# Fitting a minibinder to the loops and strands of SpoVG

The surface this binder covers on septation protein SpoVG, from Heliobacterium, is a patch of loops and strands where hydrophobic side chains sit among charged ones. The binder is a helical protein of 92 residues.

Target sequence: MMITNVQISQVNLDKIKAIVSITFDDALTVNDIRIIEGPKGKIVEMPRRRPMNDVNKYIAHPLTTQAWQMITDSIMEAYEKSTTEGNQREG

Starting design: SIETVLSALEKDLRTFFKMKRQGRLKTKRASNKIISLIAENVLDKAKEQGFKGVEDLYDKIFDFLAGLVAAGKSEEEVVREGVAEARRLLLQ

This is the structural model for those sequences.
Amino acid sequence: MMITNVQISQVNLDKIKAIVSITFDDALTVNDIRIIEGPKGKIVEMPRRRPMNDVNKYIAHPLTTQAWQMITDSIMEAYEKSTTEGNQREG
Amino acid sequence: SIETVLSALEKDLRTFFKMKRQGRLKTKRASNKIISLIAENVLDKAKEQGFKGVEDLYDKIFDFLAGLVAAGKSEEEVVREGVAEARRLLLQ
């Protein structure tokens, strides 16, 4: 299973910095992944149903530490590139 | 503090309108997506600031803000009225 595309949409709201779509094997896309500002830095949050009072139900999530690491690394690499390129072009 | 929550909400609403002026929110669906993230941030920030009894805060603030935007209210109206409504909900 390989990530074949990562698409970043920067929103730069409080805590929620970007919305992400990833594509696996050119065959399956997972939308609505978030990059959020946590207490220890930015983290990747898998898509979930609309917030309910006390329940987080993720629509899609990694089942293994290896899958989690692959997804997180690919997303954060793409996010950092999109931020750096945007800043350079605006500056 | 309540000021922390409301200040964050105002900043997010200003960012929302900046995105609209940039042409990034051309459909009601696109606008409502960002509004939903803003409502989620209000809830999360309220919980972080220790507010209790906020189980329906997301739905109420989302419906209120989305209603203002759908009615074509100006940025200043949405910020003023949205912050006032969030304050009311947090103080109840």

Every structure and binding outcome here is computed, not measured. Each trial is compared with the parent sequence, meaning the best design so far. Target residues are labelled as such, and all others belong to the binder.

## Helix 2 and its surroundings

Can L37T with E40P be regarded as beneficial? No, the pair is predicted to be very detrimental. Both sit in helix 2, where L37 packs against target L13, I16 and I19, and E40 forms a salt bridge with target R34. The smaller threonine no longer reaches target I19, while proline gives up the bridge and may also distort the helix.

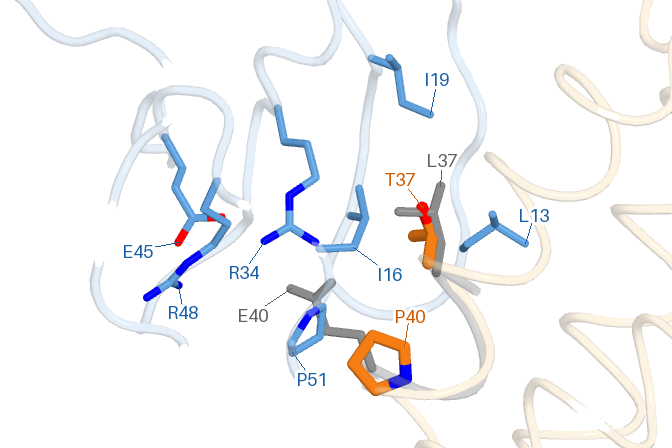
L37T and E40P near target L13, I16, I19 and R34, with old side chains gray, new ones orange and target residues blue. Only one of the repeated predictions is pictured each time, with dashes for its possible hydrogen bonds; the description keeps to bonds found in a majority of the models.

How does N41H with E48A compare with the parent sequence? It probably underperforms. Histidine hydrogen-bonds to target D14, which asparagine only brushes, and alanine drops a faint contact with target K15. However, D12 and K45 lose their own bonds to target D14, which may outweigh the new one.

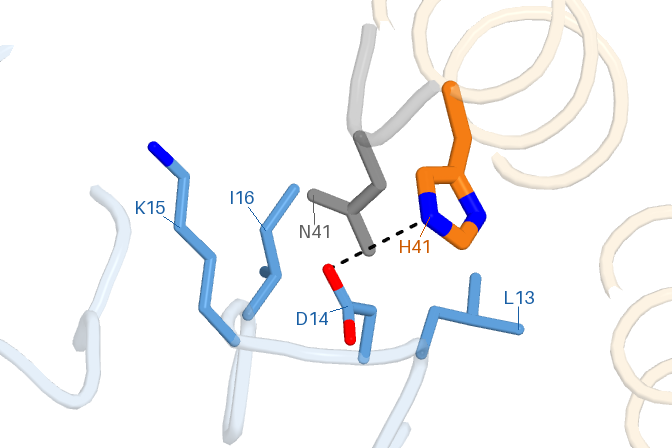
N41H beside target L13, D14, K15 and I16.

Does N41K with K47I favour or disfavour binding? It strongly disfavours predicted binding. Originally, N41 grazes target D14 and K15, and K47 grazes target N53. The variant has no reliable placement on the target, so contacts cannot explain the loss.

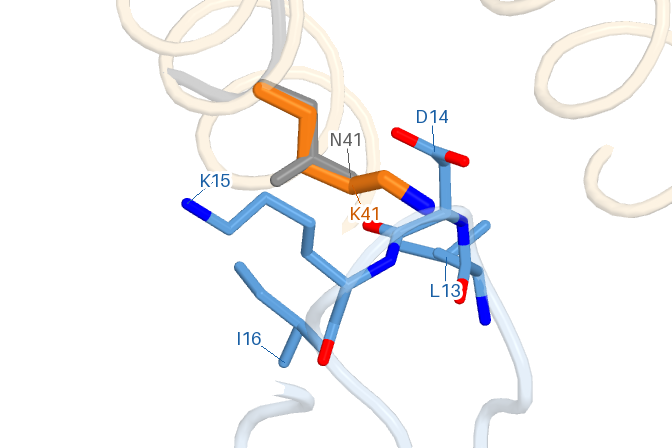
N41K overlaid on the earlier design's pose, near target D14 and K15.

## Helix 3 and the charged patch

Is D56N with Y58W a good or bad idea? Neither, as predicted binding holds steady. Position 56 in helix 3 makes no lasting target contact either way, and tryptophan gives up only the tyrosine's glancing touch on target R50 and P51. The parent sequence stays.

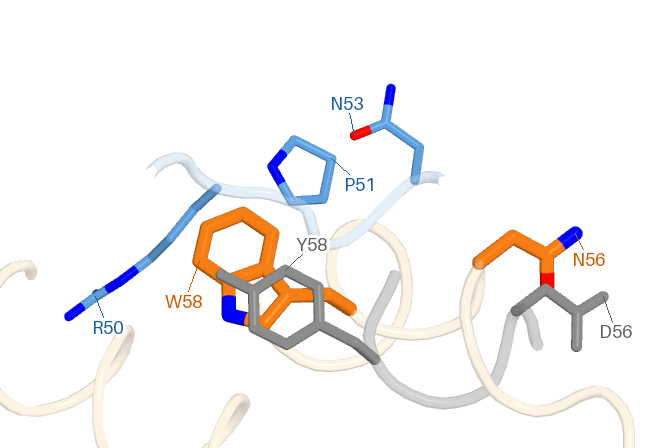
Y58W and D56N with target R50, P51 and N53.

Should K33I with E40D count as a gain in binding? No, the prediction is neutral. Isoleucine removes a salt bridge to target D32, but also a like-charge encounter with target R34. Aspartate keeps the bridge to target R34 and adds target R48 and R50. These effects may cancel, and neither change is kept.

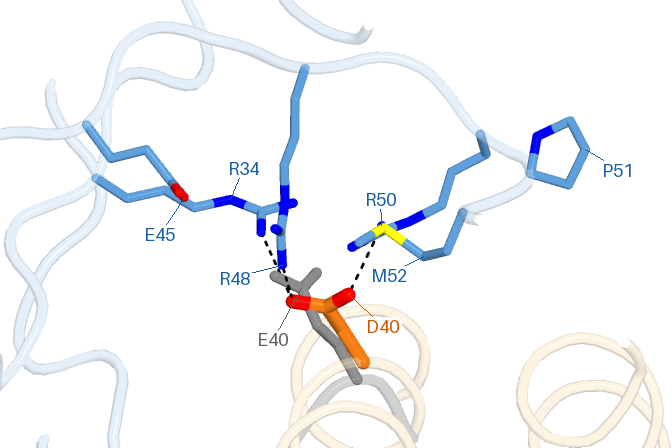
E40D among target R34, R48 and R50.

## The binder's connecting loops and helix 1

Does I34R with E55F improve or worsen binding? It is predicted to worsen it greatly. I34 in helix 2 lightly touches target V11 and L13, while E55, in a loop, has no stable contact. Arginine may be unwelcome beside those hydrophobic residues, but with no dependable model of the complex, that is a guess.

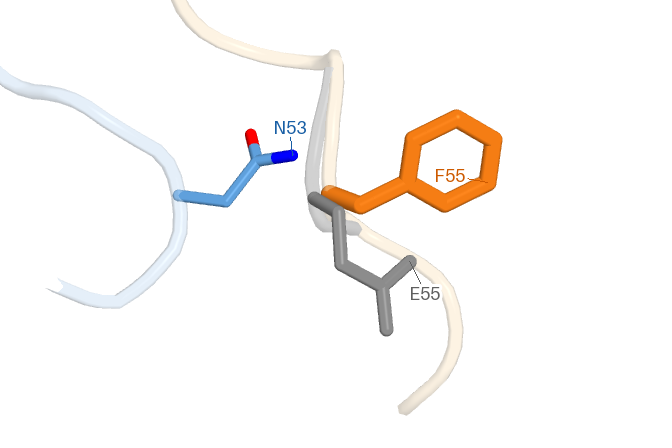
E55F overlaid on the earlier design's pose, with target N53.

Can R24F with E40Q be considered helpful? No, it is detrimental in the model. Loop residue R24 hydrogen-bonds to the backbone of target Q10, which a phenylalanine side chain cannot do. Glutamine touches target P51 but reduces the salt bridge with target R34 to a hydrogen bond. Either loss could matter.

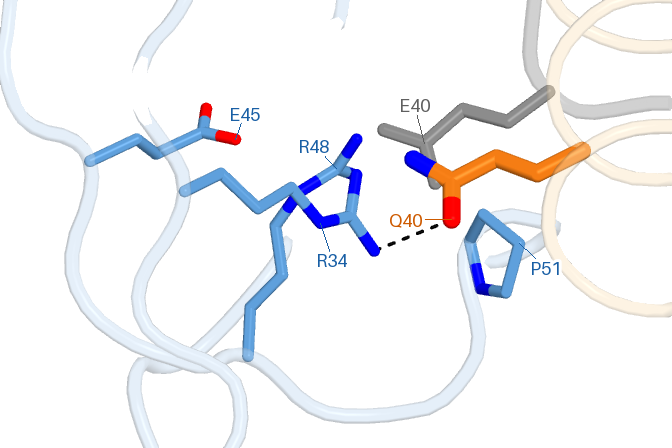
E40Q near target R34, R48 and P51.

How does S7N with A8M measure up? It probably outperforms the parent sequence, and replaces it. In helix 1, position 7 stays clear of the target, while methionine packs on target D14 as alanine did. N41 now packs there too. The longer methionine plausibly covers more surface, though its effect is not isolated.

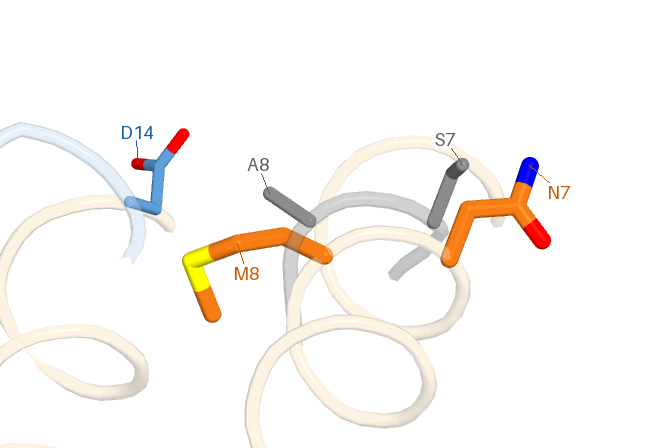
A8M and S7N with target D14.

Is M19L with L43V favourable or unfavourable? Predicted binding benefits, and both changes carry forward. Leucine in helix 1 skims target Q10 and V11 much as methionine did, and valine in helix 2 drops a faint contact with target P51. N41 trades its contacts with target D14 for a hydrogen bond to the backbone of target L13. These small shifts do not clearly explain the gain.

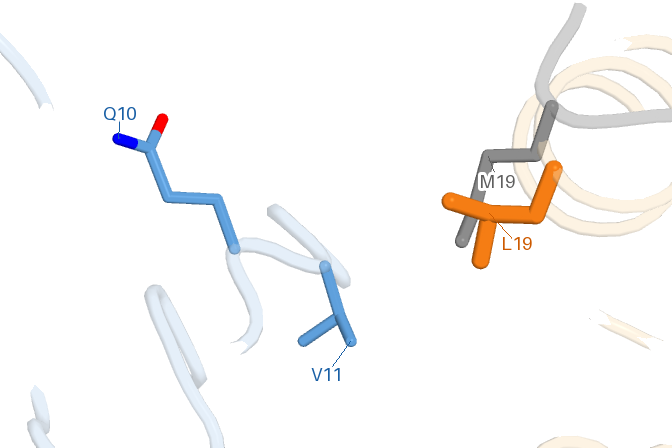
M19L beside target Q10 and V11.

What about T15W with E40D, good idea or bad? Bad, with a steep drop in predicted affinity. Tryptophan in helix 1 keeps threonine's packing on target L13 and bonds to the backbone of target V11, but R24 loses a hydrogen bond to target S9. Aspartate bridges target R34 and R50 instead of R34 and R48. Since E40D appeared in a neutral pair earlier, the bulky tryptophan is the likelier cause.

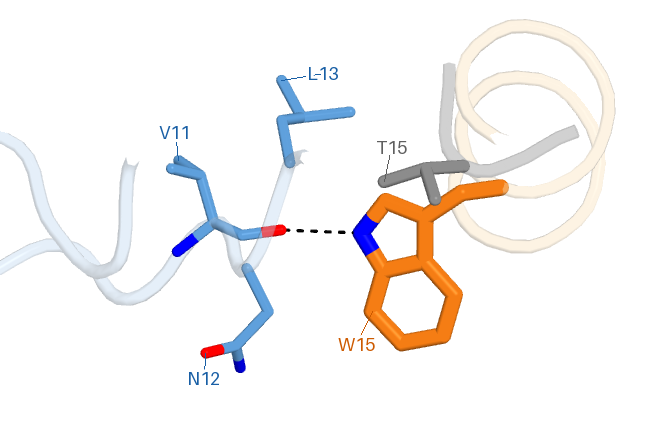
T15W beside target V11, N12 and L13.

## The middle of helix 2

Does N41E with A84K gain binding? No, computed binding stays level, and the pair is not adopted. Glutamate exchanges the hydrogen bond to target L13 for bonds to the backbone of target D14, K15 and I16. It also brings its negative charge close to target D14, perhaps offsetting them. Position 84 in helix 4 remains off the interface.

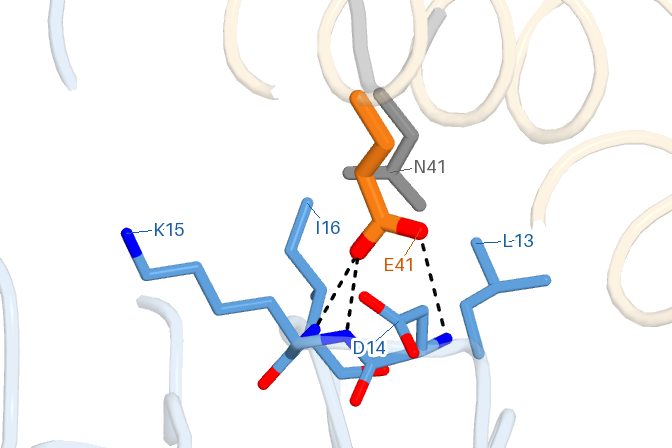
N41E along target L13, D14, K15 and I16.

Is binding improved or worsened by L19M with E40R? It is expected to worsen. The restored methionine only grazes target V11. Arginine replaces salt bridges to target R34 and R48 with positive charge beside both, which probably repels them.

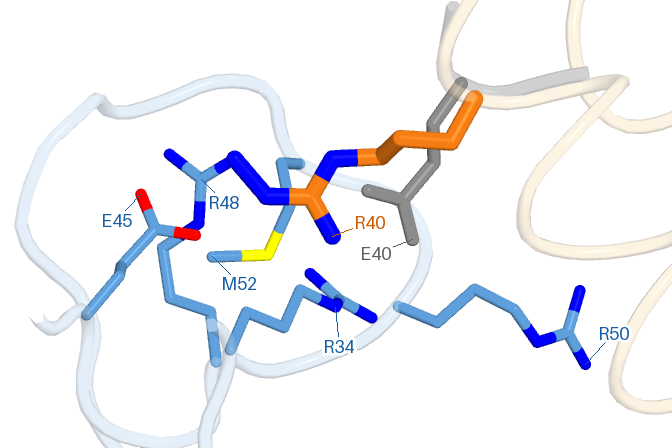
E40R near target R34, R48 and R50.

Can E40R be regarded as beneficial when paired with K47V? No, this pair is also predicted to be detrimental. Arginine finds a salt bridge to target E45 but still faces target R34 and R48, and valine loses the lysine's bridge to target D54. Both E40R trials suggest that positive charge suits position 40 poorly.

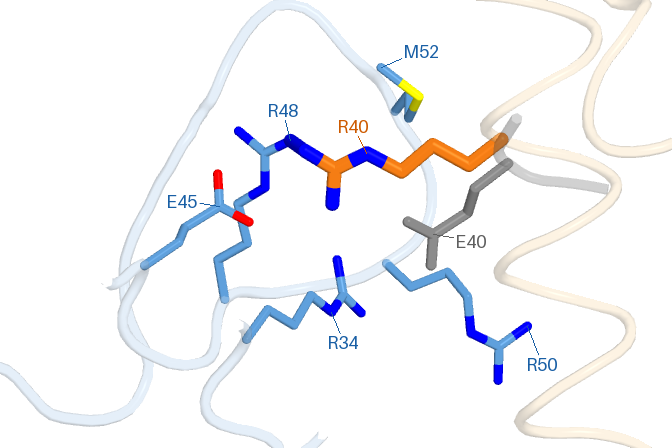
E40R with target R34, E45 and R48.

## Around the target's leucine and isoleucines

How does L37F with I38V fare against the parent sequence? It probably falls short. Phenylalanine keeps target I16 and I19 and reaches target R34, but leaves target L13. The shorter valine at 38 also slips to a glancing contact with target L13, so poorer coverage of that leucine is a plausible cause.

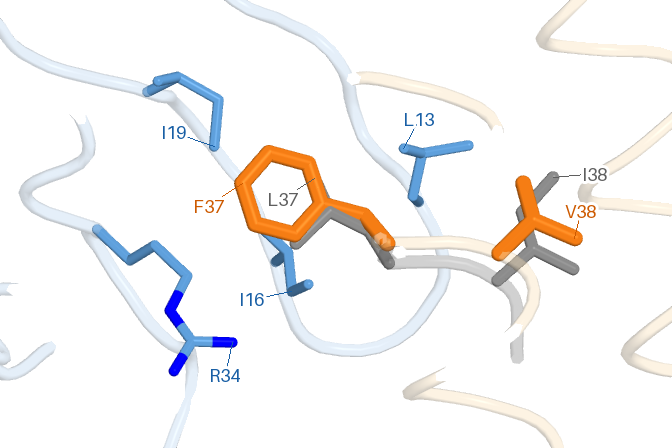
L37F and I38V near target L13, I16, I19 and R34.

Does I34V with I38V favour binding? No, it disfavours binding in the model. Both isoleucines pack on target L13 in the parent sequence, and each change removes one carbon. V38 holds its contact this time, but V34 hardly reaches, again suggesting that this leucine needs close packing.

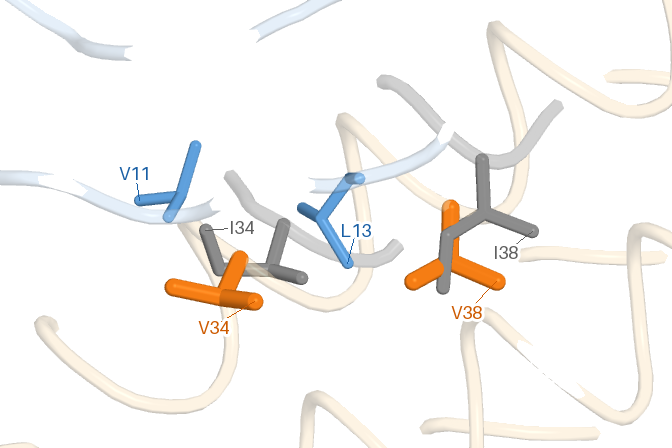
I34V and I38V with target V11 and L13.

Is L37I with D44Y a good or bad idea? Good, as predicted affinity rises, and both changes are kept. Isoleucine preserves the packing on target L13, I16 and I19. Tyrosine swaps aspartate's salt bridge with target R48 for a hydrogen bond and packs on target M52. E40 loses its bridge to target R48, but it and V43 also settle against target M52, while Y58 shifts from target R50 to P51. This added packing may explain the gain, though neither change is tested alone.

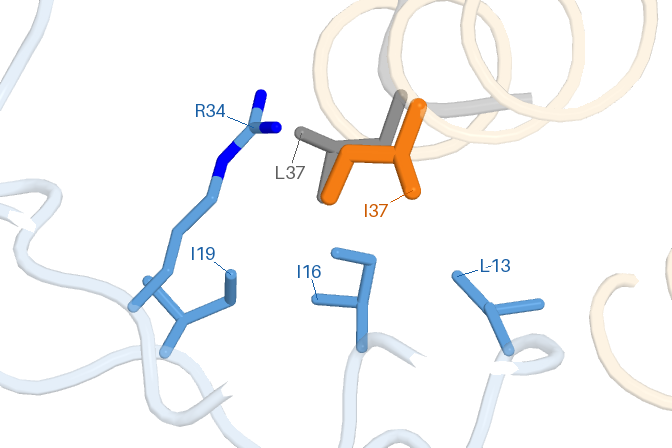
L37I beside target L13, I16, I19 and R34.

## What the SpoVG surface wants

The best design carries S7N, A8M, M19L, L37I, L43V and D44Y. It is predicted to bind far better than the starting design, with a confidently modelled interface.

Final design: SIETVLNMLEKDLRTFFKLKRQGRLKTKRASNKIISIIAENVVYKAKEQGFKGVEDLYDKIFDFLAGLVAAGKSEEEVVREGVAEARRLLLQ

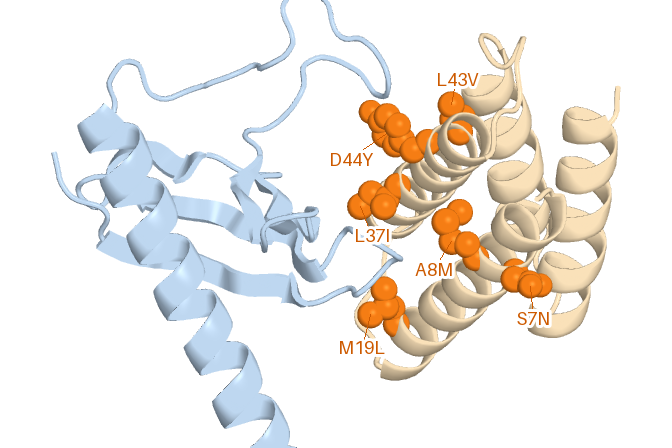
The final complex, with the target pale blue, the binder pale orange and side chains that differ from the start as orange spheres.

The predictions favour close hydrophobic packing around target L13, supplied by T15, I34, I37 and I38. Position 37 suits leucine or isoleucine, which also span target I16 and I19. M8 and L19 flank this cluster, and Y44, V43 and Y58 form a second patch on target M52.

Around that packing, the predictions favour an acidic side chain at 40 facing target R34, and arginine at 24 bonding to target S9 and Q10. D12 and N41 hydrogen-bond to the target loop's backbone, while K45 and E48 pair with target D14 and K15.

Changes were tried in pairs, so the warnings are inferences. The models argue against positive charge at 34, 40 or 41, proline at 40, tryptophan at 15, and any change that loosens the packing around target L13.